User: How does this 89-residue minibinder sit on its target, a phage tail assembly chaperone from Paracoccaceae?

Target, possibly a single domain: MLKIIKNPTFKTSVRVFVPVDNGQTEQTFTVEFRALTRSEAASFDAVSAEGADEFLRRIVVGWEGAVDSDGDAFEYSAANLDTLIDIPFVRQALTTAYFSATSGVKAAKRGN

Starting design: SLMEELIELVLKLLKIWVKADEKGEEPSEEDWKSIQELENEMKEVVGKMSDEEFEEILKEIDKRFESDPEFSYYLIGVELILQTIKKYQ

Predicted starting complex, target first:
Amino acid sequence: MLKIIKNPTFKTSVRVFVPVDNGQTEQTFTVEFRALTRSEAASFDAVSAEGADEFLRRIVVGWEGAVDSDGDAFEYSAANLDTLIDIPFVRQALTTAYFSATSGVKAAKRGN
Amino acid sequence: SLMEELIELVLKLLKIWVKADEKGEEPSEEDWKSIQELENEMKEVVGKMSDEEFEEILKEIDKRFESDPEFSYYLIGVELILQTIKKYQ
């Protein structure tokens, strides 16, 4: 029996490649994403700044394991999401993680 | 050309996600390394483009891939990555 959930939420580990002297270091945190249908995803203008921001605001609905530069908890909020999506290596990591996590889902659910 | 270089990188990234769909498995650790390398190469290529070249290549990427249902979903992710690279240079 299939239960249809149009926009399920799911959690995944996000790999962030943070710039350091002469390279990058990997940091991770757990992000809760809302999965969009393919037509919903296609409705955003991904190449405009406004469309890209709106897409990222739509898919990110929570996170755990983020701290600011002072080591204080960086809690999920709309304002804090706007801060994260303005940091290029975080913005890119969220994008890559979302599309990687939504890949393979059809057969992965069947295979196990 | 820079355009052909970028199109080749875009195709490689699209194929990683499409391959994951075909296998029914999320990208492997080896695939994740490839994704990271491709994104870094995209940064280098985009960094050499004028604004006019970048706008032209986005239109060409759409023309080549947006009508193919295998690629069209993942093209959104590629375009977000490219937009991020260009915005924050």

Advisor: Every structure and binding verdict here comes from computation, not measurement. The binder's fourth helix lays Y73, Y74, I76 and L80 around target F99, while T84 and Y88 reach target R91 and D86. From the first helix, W17 also meets F99, and D21 forms a salt bridge with target R38. The second helix brings E29 and W32 to target R15.

User: In the first round, does P69V+Y74F reduce binding?

Advisor: Yes, predicted binding drops. Binder Y74 touches target F99 and S103; without the hydroxyl, F74 keeps only F99. In a binder loop, V69 loses proline's faint contact with target R38. Either mutation could be responsible, and the starting design remains the running best.

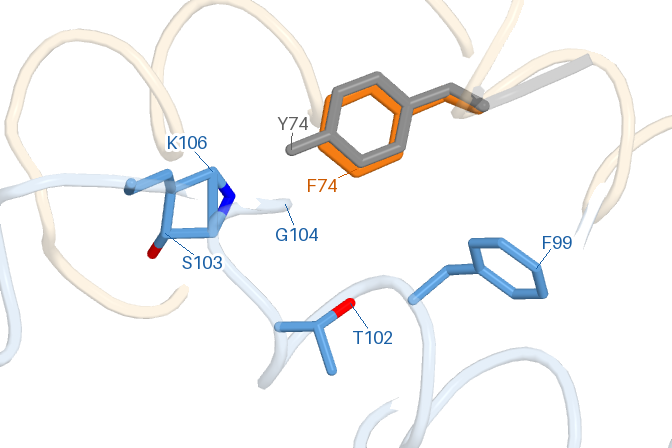
Y74F, with the old side chain gray, the new one orange, and target residues including F99 and S103 blue. In every panel, a dashed line is a polar contact in that particular model; the text follows the consensus of the predictions, so the two can differ.

User: Does P27F push affinity up or down?

Advisor: Far down, in the prediction. Both side chains rest against target S100, though binder D21 loses its hydrogen bond to the target's G104 backbone. Proline's rigidity may hold this binder loop in a useful shape.

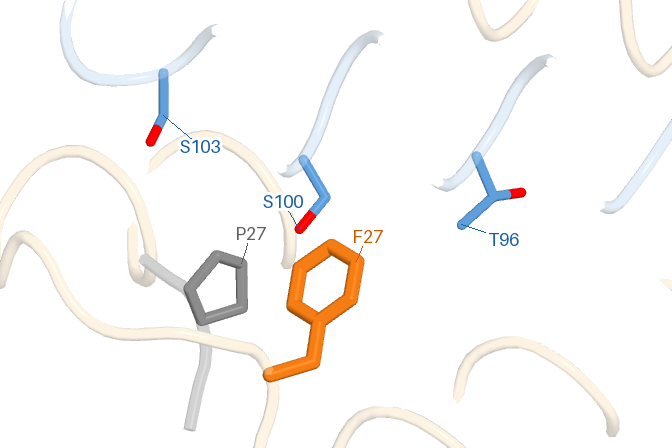
P27F beside target T96, S100 and S103.

User: Summarise what I76Y does to binding.

Advisor: Greatly reduced binding is predicted. Binder I76 nestles against target A41, A42 and F99. Tyrosine leaves these for target F44, A46 and F55, hydrogen-bonding to the F44 backbone. The original hydrophobic niche seems to suit a compact, branched side chain, and the new contacts apparently cannot compensate.

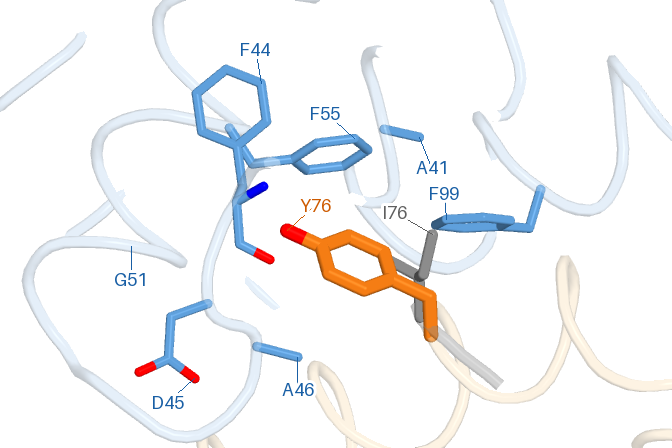
I76Y among target A41, F44, A46, F55 and F99.

User: Does G77Q make the association less stable?

Advisor: Yes, the modelled association is much less stable. G77, on the binder's fourth helix, only grazes target T95 and F99. Glutamine presses against F99, while binder W17 loses both that contact and its hydrogen bond to target S100. The long side chain probably crowds W17 out.

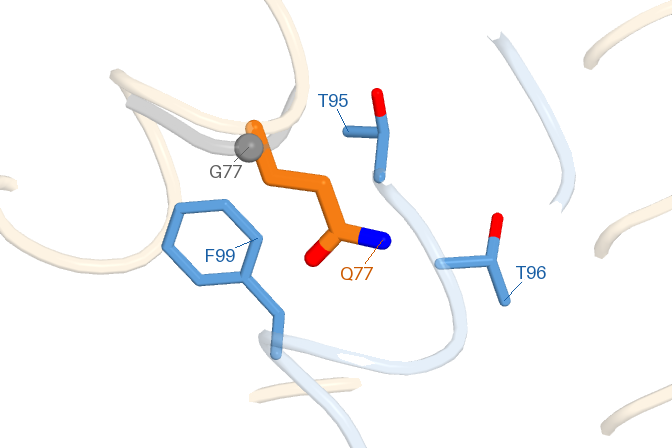
G77Q with target T95, T96 and F99.

User: True or false: K43F+Y88H strengthens binding.

Advisor: False; predicted binding gets weaker. Binder Y88 lies against target D86 and P88, hydrogen-bonding to the side chain and backbone of D86. The shorter histidine keeps only P88. That may explain the decline, but K43F, on the second helix, could contribute even though neither residue there steadily touches the target.

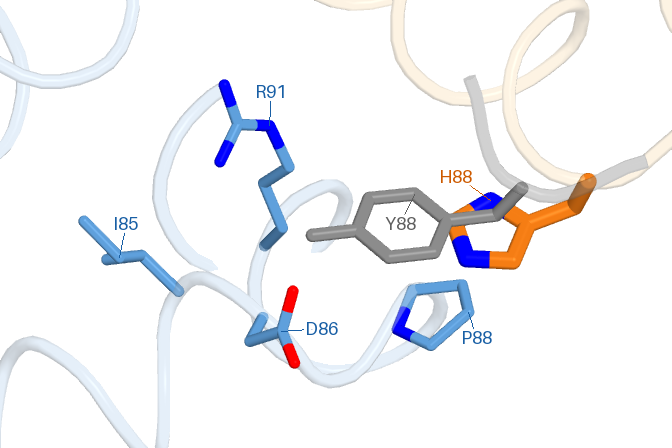
Y88H near target D86, P88 and R91.

User: Does Y73A reduce binding?

Advisor: Yes, a large reduction is predicted. Binder Y73 spans target R38, A41 and F99 and hydrogen-bonds to T102. Alanine merely brushes R38 and F99, suggesting that this site needs the reach of the ring, its hydroxyl, or both.

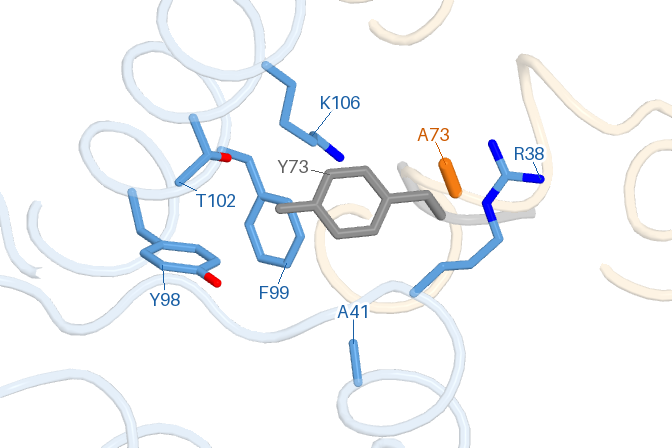
Y73A with target R38, A41, F99 and T102.

User: In your opinion, does E29K+I35V move affinity up or down?

Advisor: Computed affinity goes sharply down. Binder E29 forms a salt bridge with target R15, whereas lysine, positive like arginine, finds no lasting partner. Binder W32 loses R15 too. Further along the second helix, I35 skims target T96 and S100, and valine only T96. The charge reversal is the likelier cause, though it is not isolated.

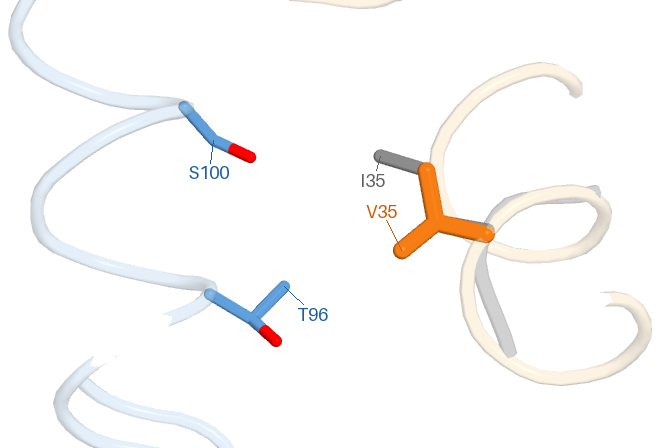
I35V next to target T96 and S100.

User: What is the binding consequence of Y74V+Q83T?

Advisor: Much weaker predicted binding. Binder V74 gives up target F99 and scarcely reaches S103, while its neighbour Y73 loses target A41 and F99. On the same helix, T83 retains glutamine's contact with target V47 and adds a hydrogen bond to the A46 backbone. Poorer packing around F99 may outweigh that gain, but the mutations' effects cannot be separated.

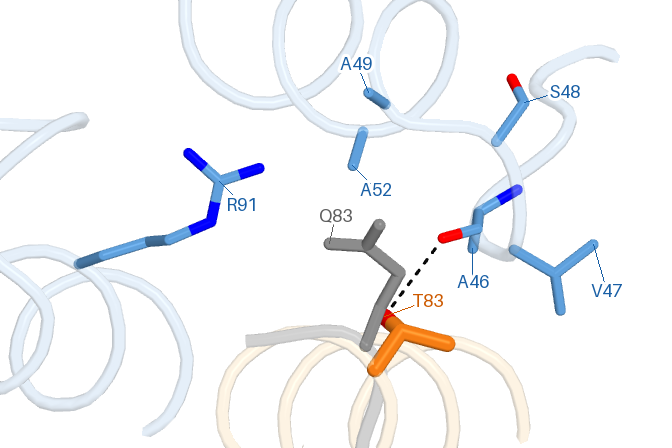
Q83T alongside target A46, V47 and R91.

User: Does T84R destabilise the association?

Advisor: Yes, heavily in the prediction, although the resulting pose is too uncertain to describe. Binder T84 fits against target P88 and R91 and hydrogen-bonds to the latter. A long, positive arginine could plausibly crowd the site or repel R91.

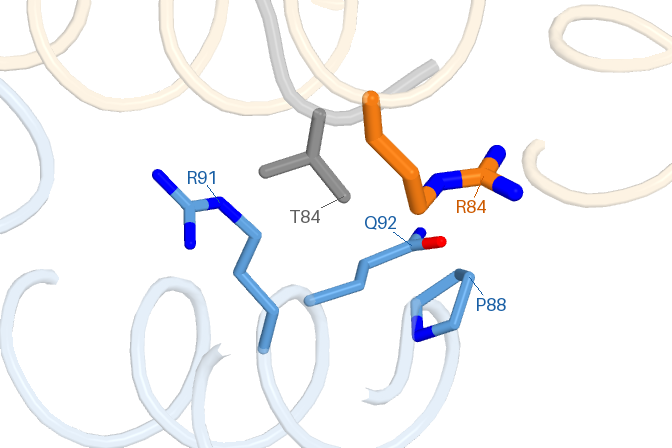
T84R with target P88, R91 and Q92.

User: True or false: E25D+E26A improves binding.

Advisor: False; predicted binding is essentially unchanged. Binder position 25 grazes target G104 either way, and position 26 stays loosely near target S100 and S103. These loop side chains appear peripheral. The starting design is still the running best.

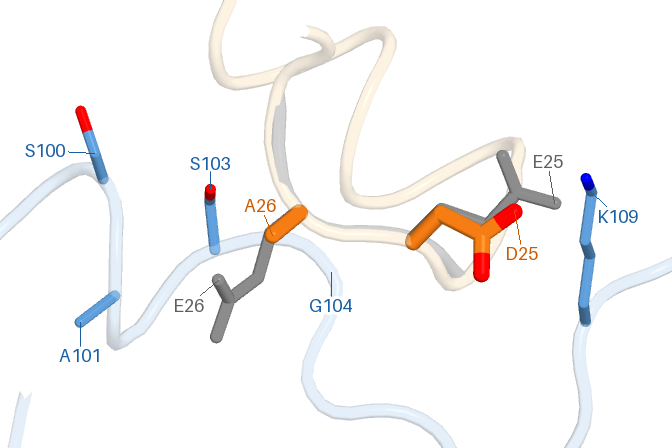
E25D+E26A near target S100, A101, S103 and G104.

User: Does G77W reduce binding?

Advisor: Yes, modelled binding falls steeply. Tryptophan leans on target T95 and F99, which glycine hardly reaches, but binder W17 loses F99 and its hydrogen bond to target S100, and binder P27 loses S100 as well. As with glutamine, bulk here seems to displace useful neighbours.

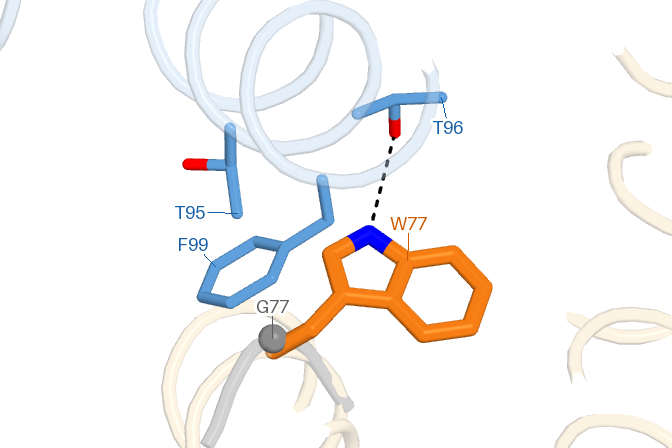
G77W beside target T95, T96 and F99.

User: Which way does E79P push affinity?

Advisor: Down, by a wide predicted margin. Proline keeps glutamate's contact with target V47 and adds A46, but binder L58 loses V47, and binder D21 and Y73 lose their hydrogen bonds to target G104 and T102. Lacking a backbone amide hydrogen, proline probably distorts the fourth helix.

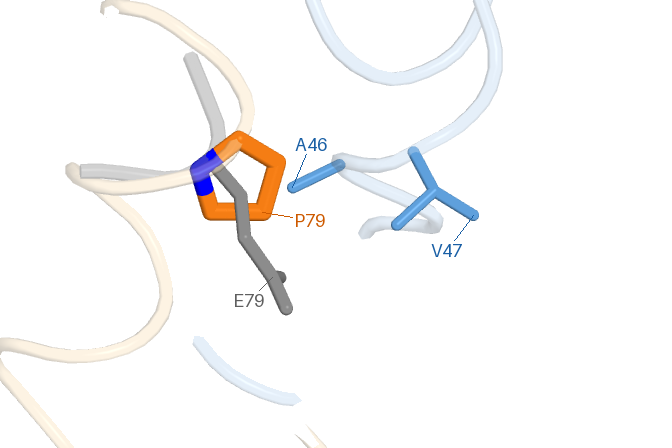
E79P with target A46 and V47.

User: Sum up the effect of W32L on binding.

Advisor: Enhanced binding is predicted, so W32L is carried forward as the running best. Tryptophan lies against target R15, T96 and S100, while leucine only brushes R15 and S100. The contacts do not explain the gain; perhaps the large indole fits awkwardly.

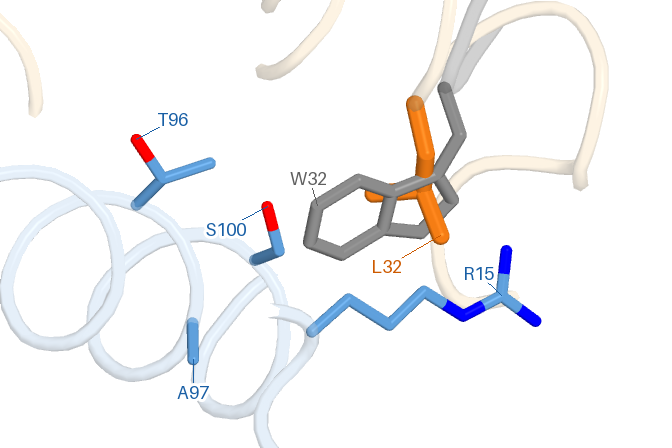
W32L among target R15, T96 and S100.

User: Does adding Y74G make that association less stable?

Advisor: Yes, it is expected to be less stable. Glycine forfeits the tyrosine's contacts with target F99 and S103, and hydrogen bonds from binder D21 to target G104 and binder Q83 to target R91 disappear. Losing the ring probably matters, and glycine may also loosen the helix. The running best keeps Y74.

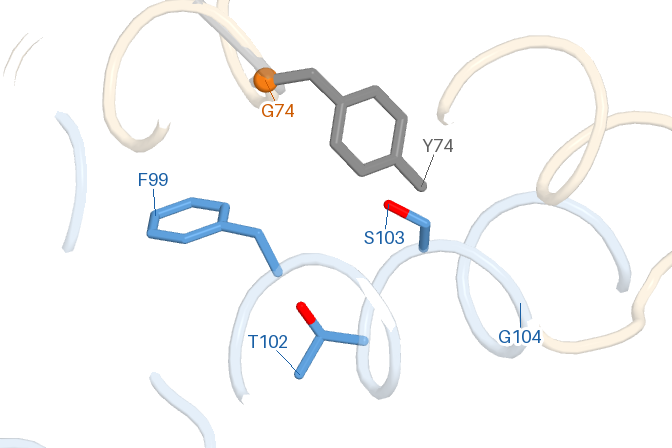
Y74G near target F99, T102, S103 and G104.

User: True or false: L32F+G77A strengthens binding.

Advisor: True, predicted binding improves, and both mutations join the running best. Where leucine made only glancing contact, binder F32 settles against target R15 and F17, both natural partners for an aromatic ring. Binder A77 reaches target F99 with a methyl group, apparently small enough to leave binder W17 in place. Neither mutation can be credited alone.

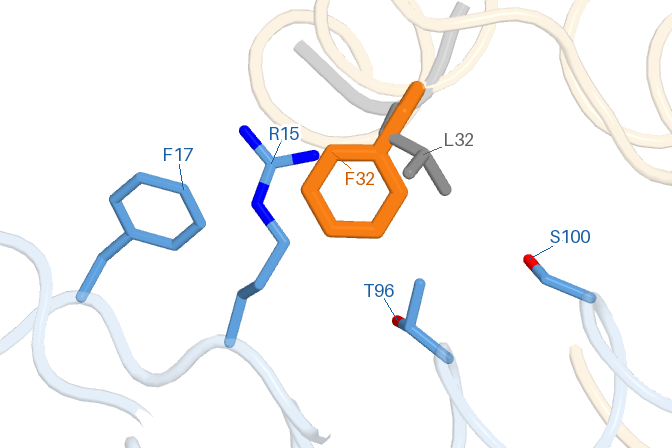
L32F with target R15, F17, T96 and S100.

User: Does Y74S reduce binding in this round?

Advisor: Yes, computed binding is far weaker. In the running best, Y74 touches target S103, whereas serine holds no stable contact. The same two hydrogen bonds vanish as with Y74G, and binder L80 loses target F99. A small hydroxyl-bearing side chain seems no substitute for tyrosine.

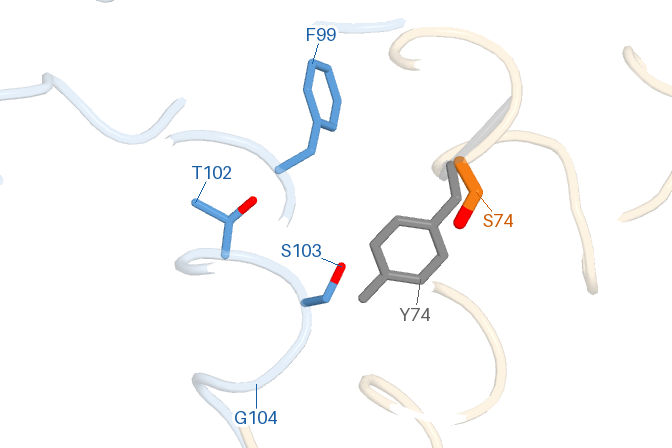
Y74S beside target F99, T102, S103 and G104.

User: Which design comes out best overall?

Advisor: The starting design with W32F+G77A, reached by way of W32L. It is predicted to bind better than the start, with a confidently modelled interface.

Final design: SLMEELIELVLKLLKIWVKADEKGEEPSEEDFKSIQELENEMKEVVGKMSDEEFEEILKEIDKRFESDPEFSYYLIAVELILQTIKKYQ

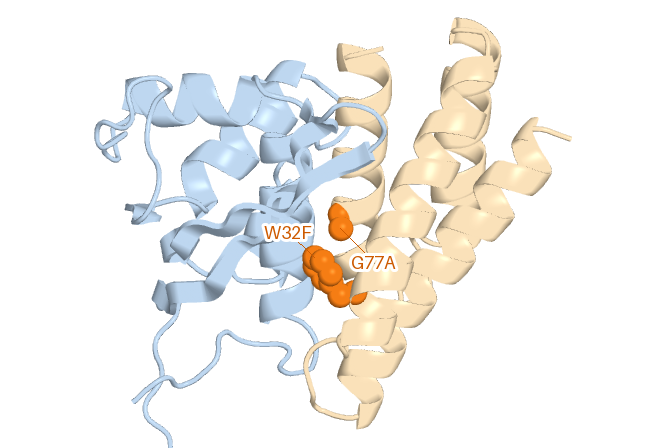
The whole final complex, with the target pale blue, the binder pale orange and the side chains changed by W32F+G77A as orange spheres.

User: What does this target want from a binder?

Advisor: The predictions favor a snug hydrophobic cluster around target F99: aromatic W17 and Y73 and aliphatic I76 and L80 from the binder, with Y74 alongside at target S103. Binder position 77 should stay tiny, as alanine or glycine. At binder position 32, leucine fares better than tryptophan, and phenylalanine paired with A77 better still.

Around that core, they favor keeping the binder's P27 in its loop, acidic E29 opposite target R15, compact, polar T84 at target R91, and Y88 at target D86, although the evidence for E29 and Y88 comes from paired mutations.

They argue against shrinking binder Y73 or Y74, putting large side chains at positions 27, 76, 77 or 84, placing positive charge opposite the target's arginines, and introducing proline into the middle of the fourth helix.